The target was the MTH1187 family thiamine-binding protein from Ignisphaera aggregans.

Target sequence: MAIILELKVIPIGTSTTSLSSYIARVVESIARKGYSYILGPMGTVIEINTLDEVSLIVEDVVKCMREQGVDRVLIHVYIDVRFDKDMKPLDKVKSVEEKLKV

Starting nanobody (VHH), numbered sequentially along the chain: EVQLVESGGGLVQPGGSLRLSCAASGRTSSINAMAWFRQAPGQEREFVAGIHWPDGQTLYADSVRGRFTNSRDNSKNTLYLQMNSLRAEDTAVYYCAAVTSPWVNLFNPNPSDFYWGQGTLVTVSS

Computed backbone of the complex, before any changes:
């Protein structure tokens, strides 16, 4: 089972000229927790292992916004679940080959 | 292949400043992110600061936030690290790294996805 989470975080009512700093703190939290991610202009795509992690990630987003003084945040969550694929077995051969290059 | 060359290390007093540079060459069009890591004697290599290359978003370790500024020159494929208010605990070999995979984690890098420079020594001592 492969689970992809797409996360779009929109701070509302901020008076700053740089919204990227708010999003950067979210990305840092995701990265510190060990998740692999793709950062795109429309949001962050995150590889997760279990659906329970969705609630934990959303809680972290809320915490990041509150710590930065954001009073309102809109969070879009899209979840893609594939039952016919296992991310870990499919990536192991490629990862071994890349390690041998080092 | 991507090659990375760091420069700008040296000896500096506490409270001082240094600016590190990392020039990327080779297949630079495949670079998705670049970062600085550091390794003190007897320690594991740790993330310092990074930039996602396409959009310029910067990330920082908590220990350097507010003191270090990561930036880039898109036309030269060069990453900079401005280090201010340096402390003795910032003493380390600083490594430049580049990643070409669209999937990343700058805080816990997959070694097979990263190219590494040779490092530049920064010493903060009176």
């Amino acid at each position: 089972m492969a689970i992809i989470l797409e996360l779009k975080v929109i701070p509302i009512g901020t008076s700053t000229t740089s919204l990227s700093s708010y999003i950067a703190r979210v990305v840092e939290s995701i990265a510190r927790k060990g998740y692999s991610y793709i950062l795109g202009p429309m949001g962050t795509v995150i590889e997760i292992n279990t659906l329970d992690e969705v609630s934990l990630i959303v809680e972290d987003v809320v915490k990041c916004m509150r710590e930065q003084g954001v009073d309102r945040v809109l969070i879009h969550v899209y979840i893609d679940v594939r039952f016919d694929k296992d991310m870990k077995p499919l990536d192991k051969v490629k990862s071994v080959e890349e390690k041998l290059k080092v | 292949e991507v090659q990375l060359v760091e420069s700008g290390g040296g000896l500096v007093q506490p409270g001082g400043s240094l600016r590190l540079s990392c020039a990327a060459s080779g297949r630079t069009s495949s670079i998705n992110a670049m970062a600085w890591f550091r390794q003190a004697p007897g320690q594991e290599r740790e993330f310092v600061a990074g930039i996602h290359w396409p959009d310029g978003q910067t990330l920082y370790a908590d220990s350097v936030r507010g003191r270090f500024t990561n930036s880039r020159d898109n036309s030269k494929n060069t990453l900079y690290l401005q280090m201010n208010s340096l402390r003795a605990e910032d003493t380390a070999v600083y490594y430049c790294a580049a990643v070409t995979s669209p999937w990343v984690n700058l805080f816990n890098p997959n070694p097979s996805d990263f190219y590494w420079g040779q490092g530049t020594l920064v010493t903060v001592s009176s």

All structures and binding effects described here were predicted by computation, and none was measured.

The first mutant combined H52L and N110F. In the starting nanobody, H52 of CDR2 hydrogen-bonded to target Y37 and lay against Y37 and L39, whereas N110 of CDR3 had no consistent contact with the target. Predicted binding was much weaker, and the starting design remained the parent. No reliable pose was obtained. Leucine cannot supply the histidine's hydrogen bond, which may explain the loss, although an effect of N110F could not be excluded.

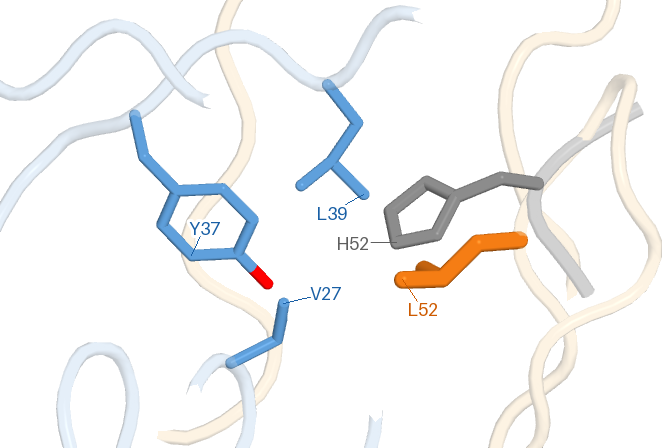
H52L near target V27, Y37 and L39, with the old side chain in gray, the new one in orange and target residues in blue. Dashes in these pictures mark polar contacts in a single prediction; the text goes by what most predictions agree on, which may be fewer bonds.

N105I changed a CDR3 asparagine that rested against target A31 and Y35 and hydrogen-bonded to their backbone. The calculation strongly disfavored this mutant and could not place it on the target with confidence. Isoleucine is close to asparagine in size but has no amide, so the likely cost was leaving those backbone groups without a polar partner.

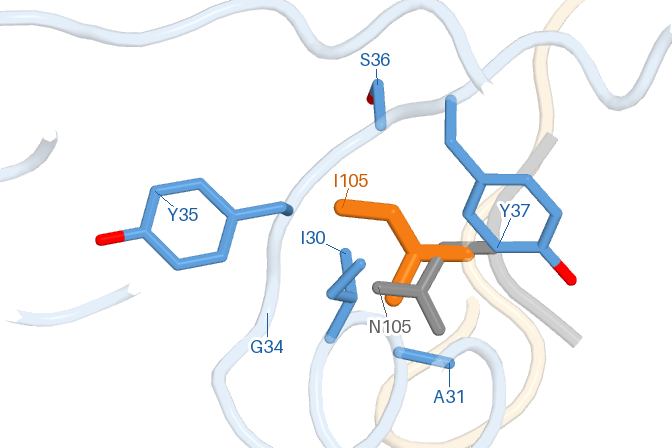
N105I, superimposed on the parent's pose, with target I30, A31 and G34 to Y37.

N108G removed a CDR3 side chain that made no persistent contact with the target in the parent. The mutant was expected to be a weaker binder and was set aside. Its pose was uncertain, and the parent's contacts did not explain the result. The asparagine may have helped hold the loop in shape, a role that flexible glycine would fill poorly.

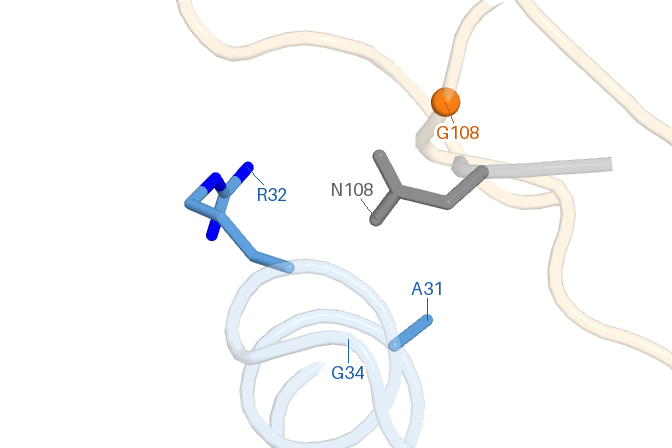
N108G beside target A31, R32 and G34.

The adjacent CDR3 edits L106M and F107G were made together. Binder L106 only grazed target Y37, while the ring of F107 lay across E28, A31 and R32 on a target helix. The modelled interface deteriorated sharply, leaving no well-defined binding mode. Loss of the aromatic surface was the more plausible cause, since glycine leaves nothing to cover that part of the helix, but the edits were not tested separately.

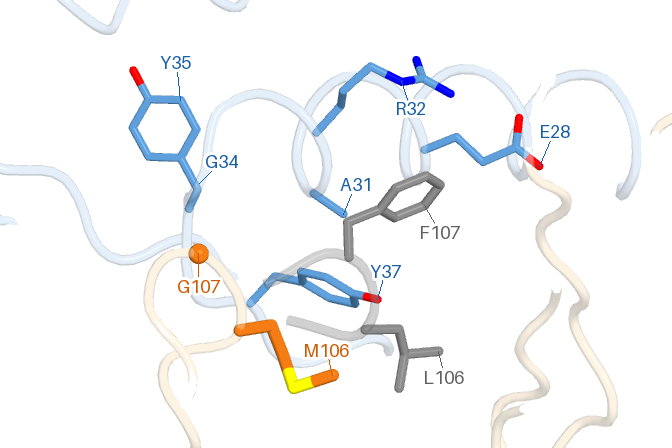
L106M and F107G, overlaid on the parent's pose, with target residues including E28, A31, R32 and Y37.

N105V put a small, branched side chain in place of the binder asparagine that bonded to the backbone of target A31 and Y35. Predicted binding was far weaker than for the parent, and the complex could not be modelled reliably. Because valine fared as poorly as the larger isoleucine, the missing amide, or the branching that both share, seemed a better explanation than size alone.

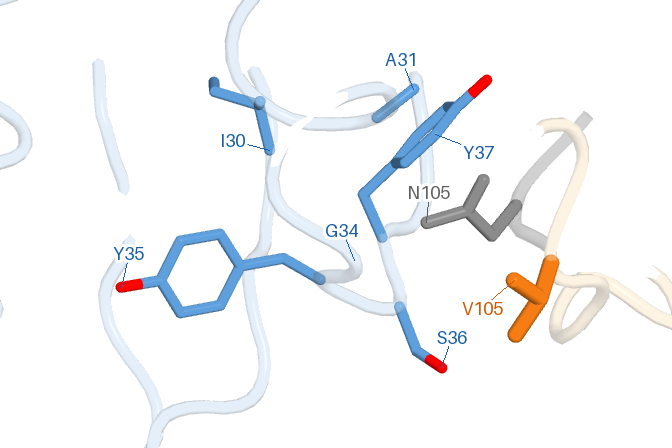
N105V, placed in the parent's pose, with target I30, A31 and G34 to Y37.

The next mutant carried L59H and L106N. L59 in CDR2 sat against target A24, V27 and E28, and L106 in CDR3 had only marginal contact with target Y37. This pair was heavily disfavored by the calculation. No dependable pose emerged. A polar imidazole probably suited the nonpolar patch at target A24 and V27 less well than leucine did, though the binder's L106N may also have contributed.

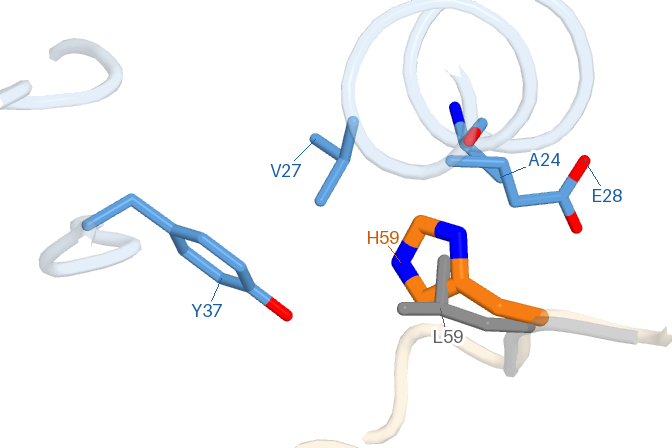
L59H, superimposed on the parent's pose, with target A24, V27, E28 and Y37.

N108W and P111Y introduced large aromatic residues at CDR3 positions that did not steadily touch the target in the parent. Predicted binding was weaker, so neither edit was kept. The mutant's placement was unresolved, and no lost contact accounted for the outcome. The rings may have crowded the interface or altered the conformation of the loop.

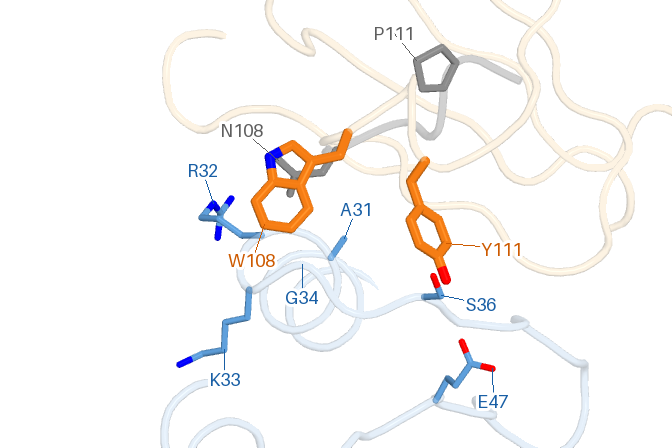
N108W and P111Y, overlaid on the parent's pose, with target A31 to G34, S36 and E47.

In CDR2, H52Y was paired with T58P. Binder H52 contacted target Y37 and L39, with a hydrogen bond to the tyrosine, and T58 lightly brushed target A24 and E28. The result was expected to be a much weaker binder. It had no trustworthy pose, and either edit could have been responsible. Tyrosine may have been too long for the space that histidine occupied, and proline may have distorted the backbone between the binder's contact residues Q57 and L59.

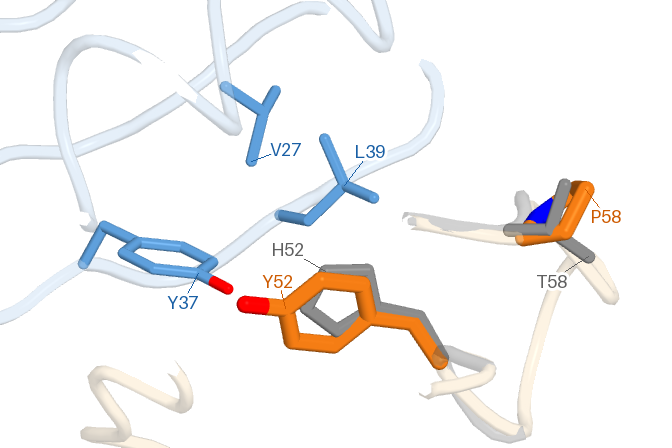
H52Y and T58P, placed in the parent's pose, with target V27, Y37 and L39.

N105R and F107Y altered both the binder asparagine that bonded to the backbone of target A31 and Y35 and the phenylalanine that covered target E28, A31 and R32. The calculation disfavored the combination by a wide margin and gave no convincing complex. Arginine can donate hydrogen bonds, but it was probably too long to make them where asparagine did. The effect of the added tyrosine hydroxyl could not be separated out.

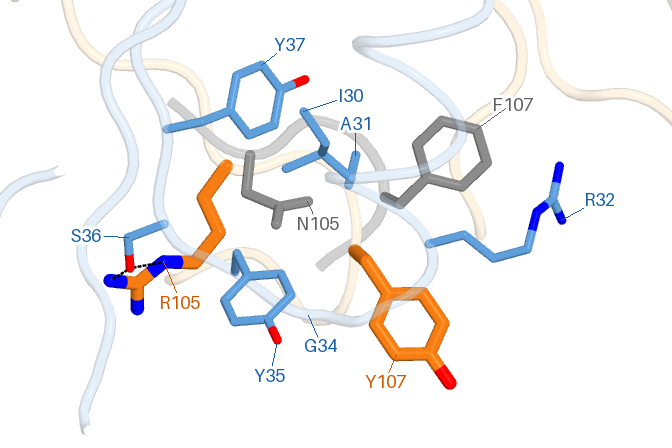
N105R and F107Y with target I30 to R32 and G34 to Y37.

D55T in CDR2 was combined with S112G in CDR3. Binder D55 scarcely reached target L39, and S112 had no regular target contact. The modelled interface improved, and this mutant became the parent. T55 now rested on target G40 and P41, and nearby binder Q57 gained contact with target S20, while G112 still made no steady contact. A neutral side chain with a methyl group plausibly suited this uncharged surface better than a carboxylate. The contacts thus pointed toward D55T, although neither edit was isolated.

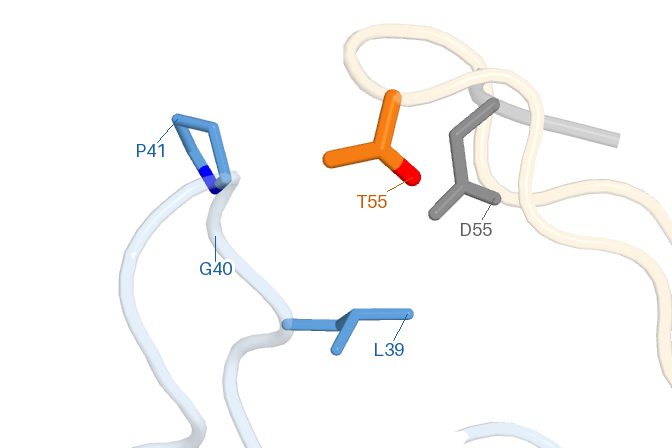
D55T beside target L39, G40 and P41.

Q57V was made in the new parent, where the CDR2 glutamine lay against target S20, A24 and L39 and hydrogen-bonded to the backbone of S20. Predicted binding was stronger, and the edit was carried forward. V57 kept the contacts with target A24 and L39 but gave up the hydrogen bond. A compact hydrophobic residue probably matched these aliphatic neighbours better, and would cost less to immobilize and strip of water than glutamine.

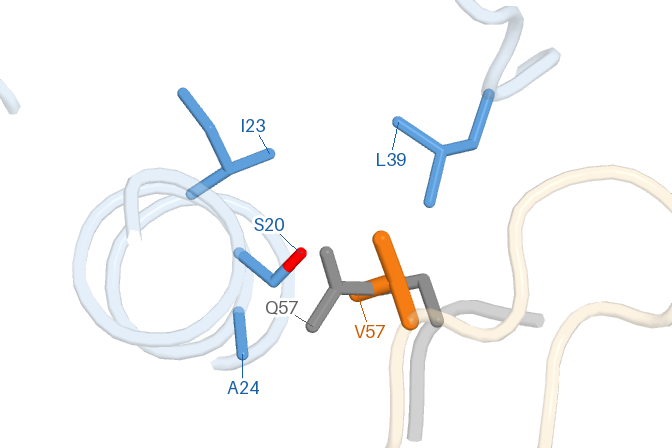
Q57V among target S20, I23, A24 and L39.

P54L replaced a CDR2 proline that had no lasting contact with the target. Predicted binding was essentially unchanged, and the parent was retained. L54 reached target P41, and binder V57 picked up contact with target S20. These additions brought no evident benefit, perhaps because they were offset by the loss of proline's rigidity.

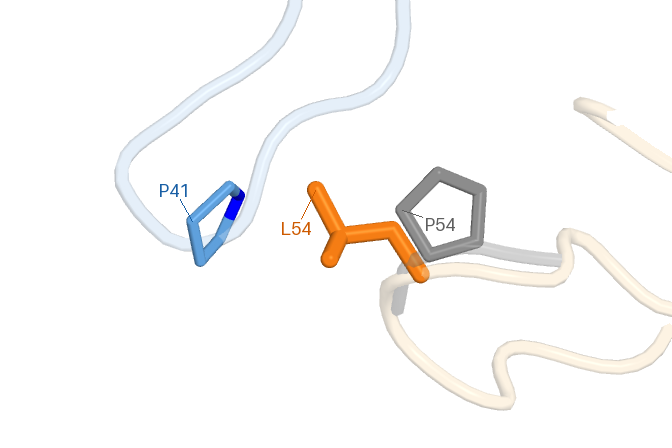
P54L next to target P41.

N105V was then combined with N108F. In this parent, binder N105 still bonded to the backbone of target A31 and Y35, and N108 also formed a hydrogen bond to the backbone of target A31. The modelled interface deteriorated, and the edits were dropped. V105 touched target S36 and F108 lay on target R32 and G34, but the asparagines' hydrogen bonds were gone. Elsewhere, binder L59 lost contact with target A24, as did binder F107 with target E28. The new nonpolar contacts apparently could not replace polar ones that helped seat the nanobody along the helix.

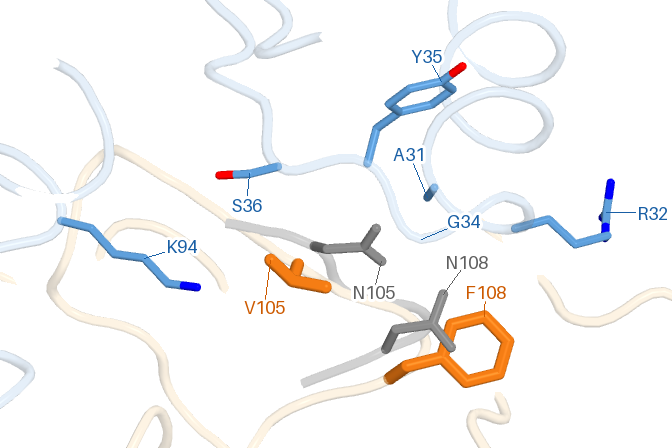
N105V and N108F, with the parent overlaid on the mutant's pose, near target A31, R32, G34 to S36 and K94.

F107K exchanged the CDR3 ring that covered target E28, A31 and R32 for a flexible, positively charged chain. This mutant was expected to be a far weaker binder than the parent. K107 contacted target R32 and G34 and hydrogen-bonded to the backbone of R32, but no longer touched E28 or A31. Binder N105 also shifted, trading its bonds to the backbone of target A31 and Y35 for bonds to S36 and the backbone of G34. As a single edit, this suggested that the phenylalanine both covered the helix and kept the neighbouring loop residues in register.

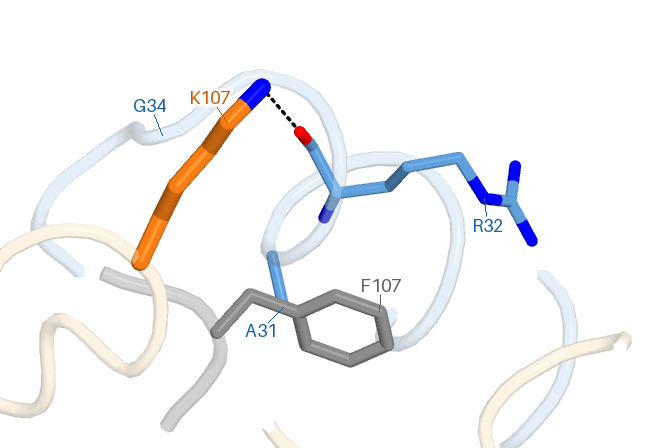
F107K, with the parent overlaid on the mutant's pose, beside target A31, R32 and G34.

P102I and P111N replaced two CDR3 prolines, of which P102 leaned on target I38 and P111 had no stable target contact. The calculation favored this mutant, which became the parent. I102 maintained the contact with target I38, and N111 now touched and hydrogen-bonded to target S36, while binder N108 lost its bond to the backbone of target A31. The gain could have come from the new polar contact, a better hydrophobic fit, or a loop freed from proline's constraints, and could not be assigned to one edit.

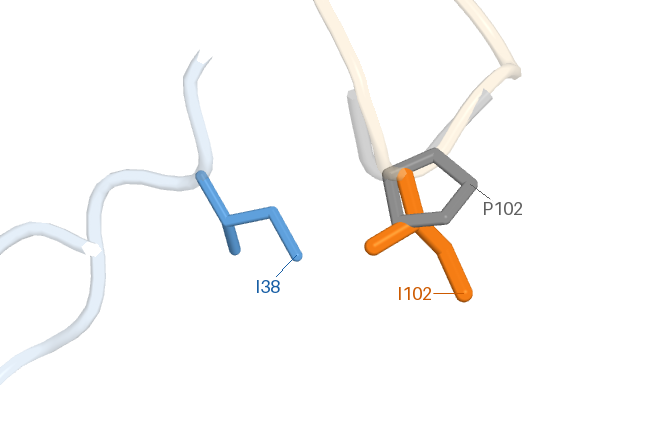
P102I against target I38.

H52R was tested together with F107V. Binder H52 retained its hydrogen bond to target Y37 and its contacts with Y37 and L39, and F107 still spanned target E28, A31 and R32. Predicted binding was much weaker, and the parent was kept. No pose could be assigned with confidence. Arginine probably could not reproduce the histidine's compact fit, and valine was probably too small to stand in for the ring, but their separate effects were unknown.

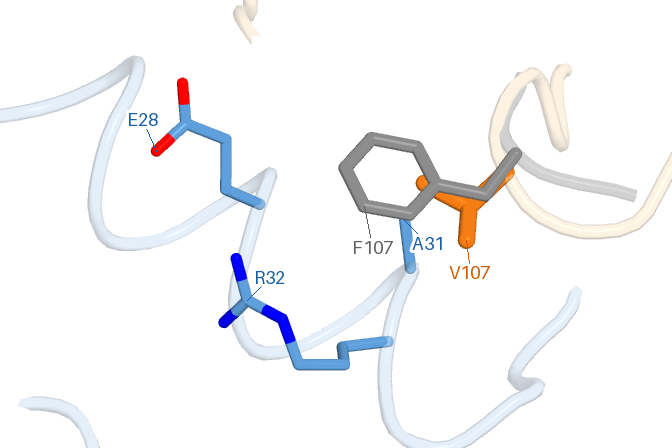
F107V, superimposed on the parent's pose, with target E28, A31 and R32.

The best design overall carried D55T, Q57V, P102I, P111N and S112G. It was expected to be a much stronger binder than the starting nanobody, and its interface was modelled with confidence.

Final sequence: EVQLVESGGGLVQPGGSLRLSCAASGRTSSINAMAWFRQAPGQEREFVAGIHWPTGVTLYADSVRGRFTNSRDNSKNTLYLQMNSLRAEDTAVYYCAAVTSIWVNLFNPNNGDFYWGQGTLVTVSS

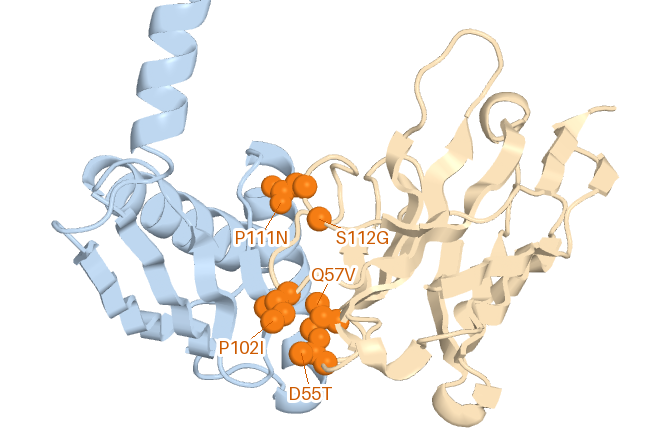
The whole final complex, with the target in pale blue, the binder in pale orange and the side chains that differ from the start as orange spheres.

Taken together, the predictions favored a binder that engaged both the target helix spanning S20 to R32 and the following loop and strand from Y35 to P41. In CDR3, W103 spread over target I4, S36 to I38 and V45 to E47, and V104 paired its backbone with that of target Y37. From the framework, the backbone of Y60 hydrogen-bonded to target E28, and D62 and R65 formed salt bridges with target R32 and E28, respectively, although R65 also lay near the like charges of target R25 and R32. None of these binder positions was edited, so their importance was inferred from the structures alone.

Among the edited positions, the calculation most clearly favored a short amide at binder position 105, able to bond to the target backbone, and phenylalanine at 107, lying across the helix. In CDR2 it favored compact, hydrophobic valine at 57, against target A24 and L39. Paired edits gave less direct support to the binder's H52 as a hydrogen-bonding partner for target Y37, aliphatic L59 on the helix, neutral T55 at target G40 and P41, hydrophobic I102 at target I38, and polar N111 at target S36. The predictions argued against branched hydrophobic residues at binder position 105, lysine at 107 and glycine at 108. Also disfavored, though only in combination with other edits, were replacements of H52, histidine at 59, arginine at 105, small residues or tyrosine at 107, and bulky aromatics at 108.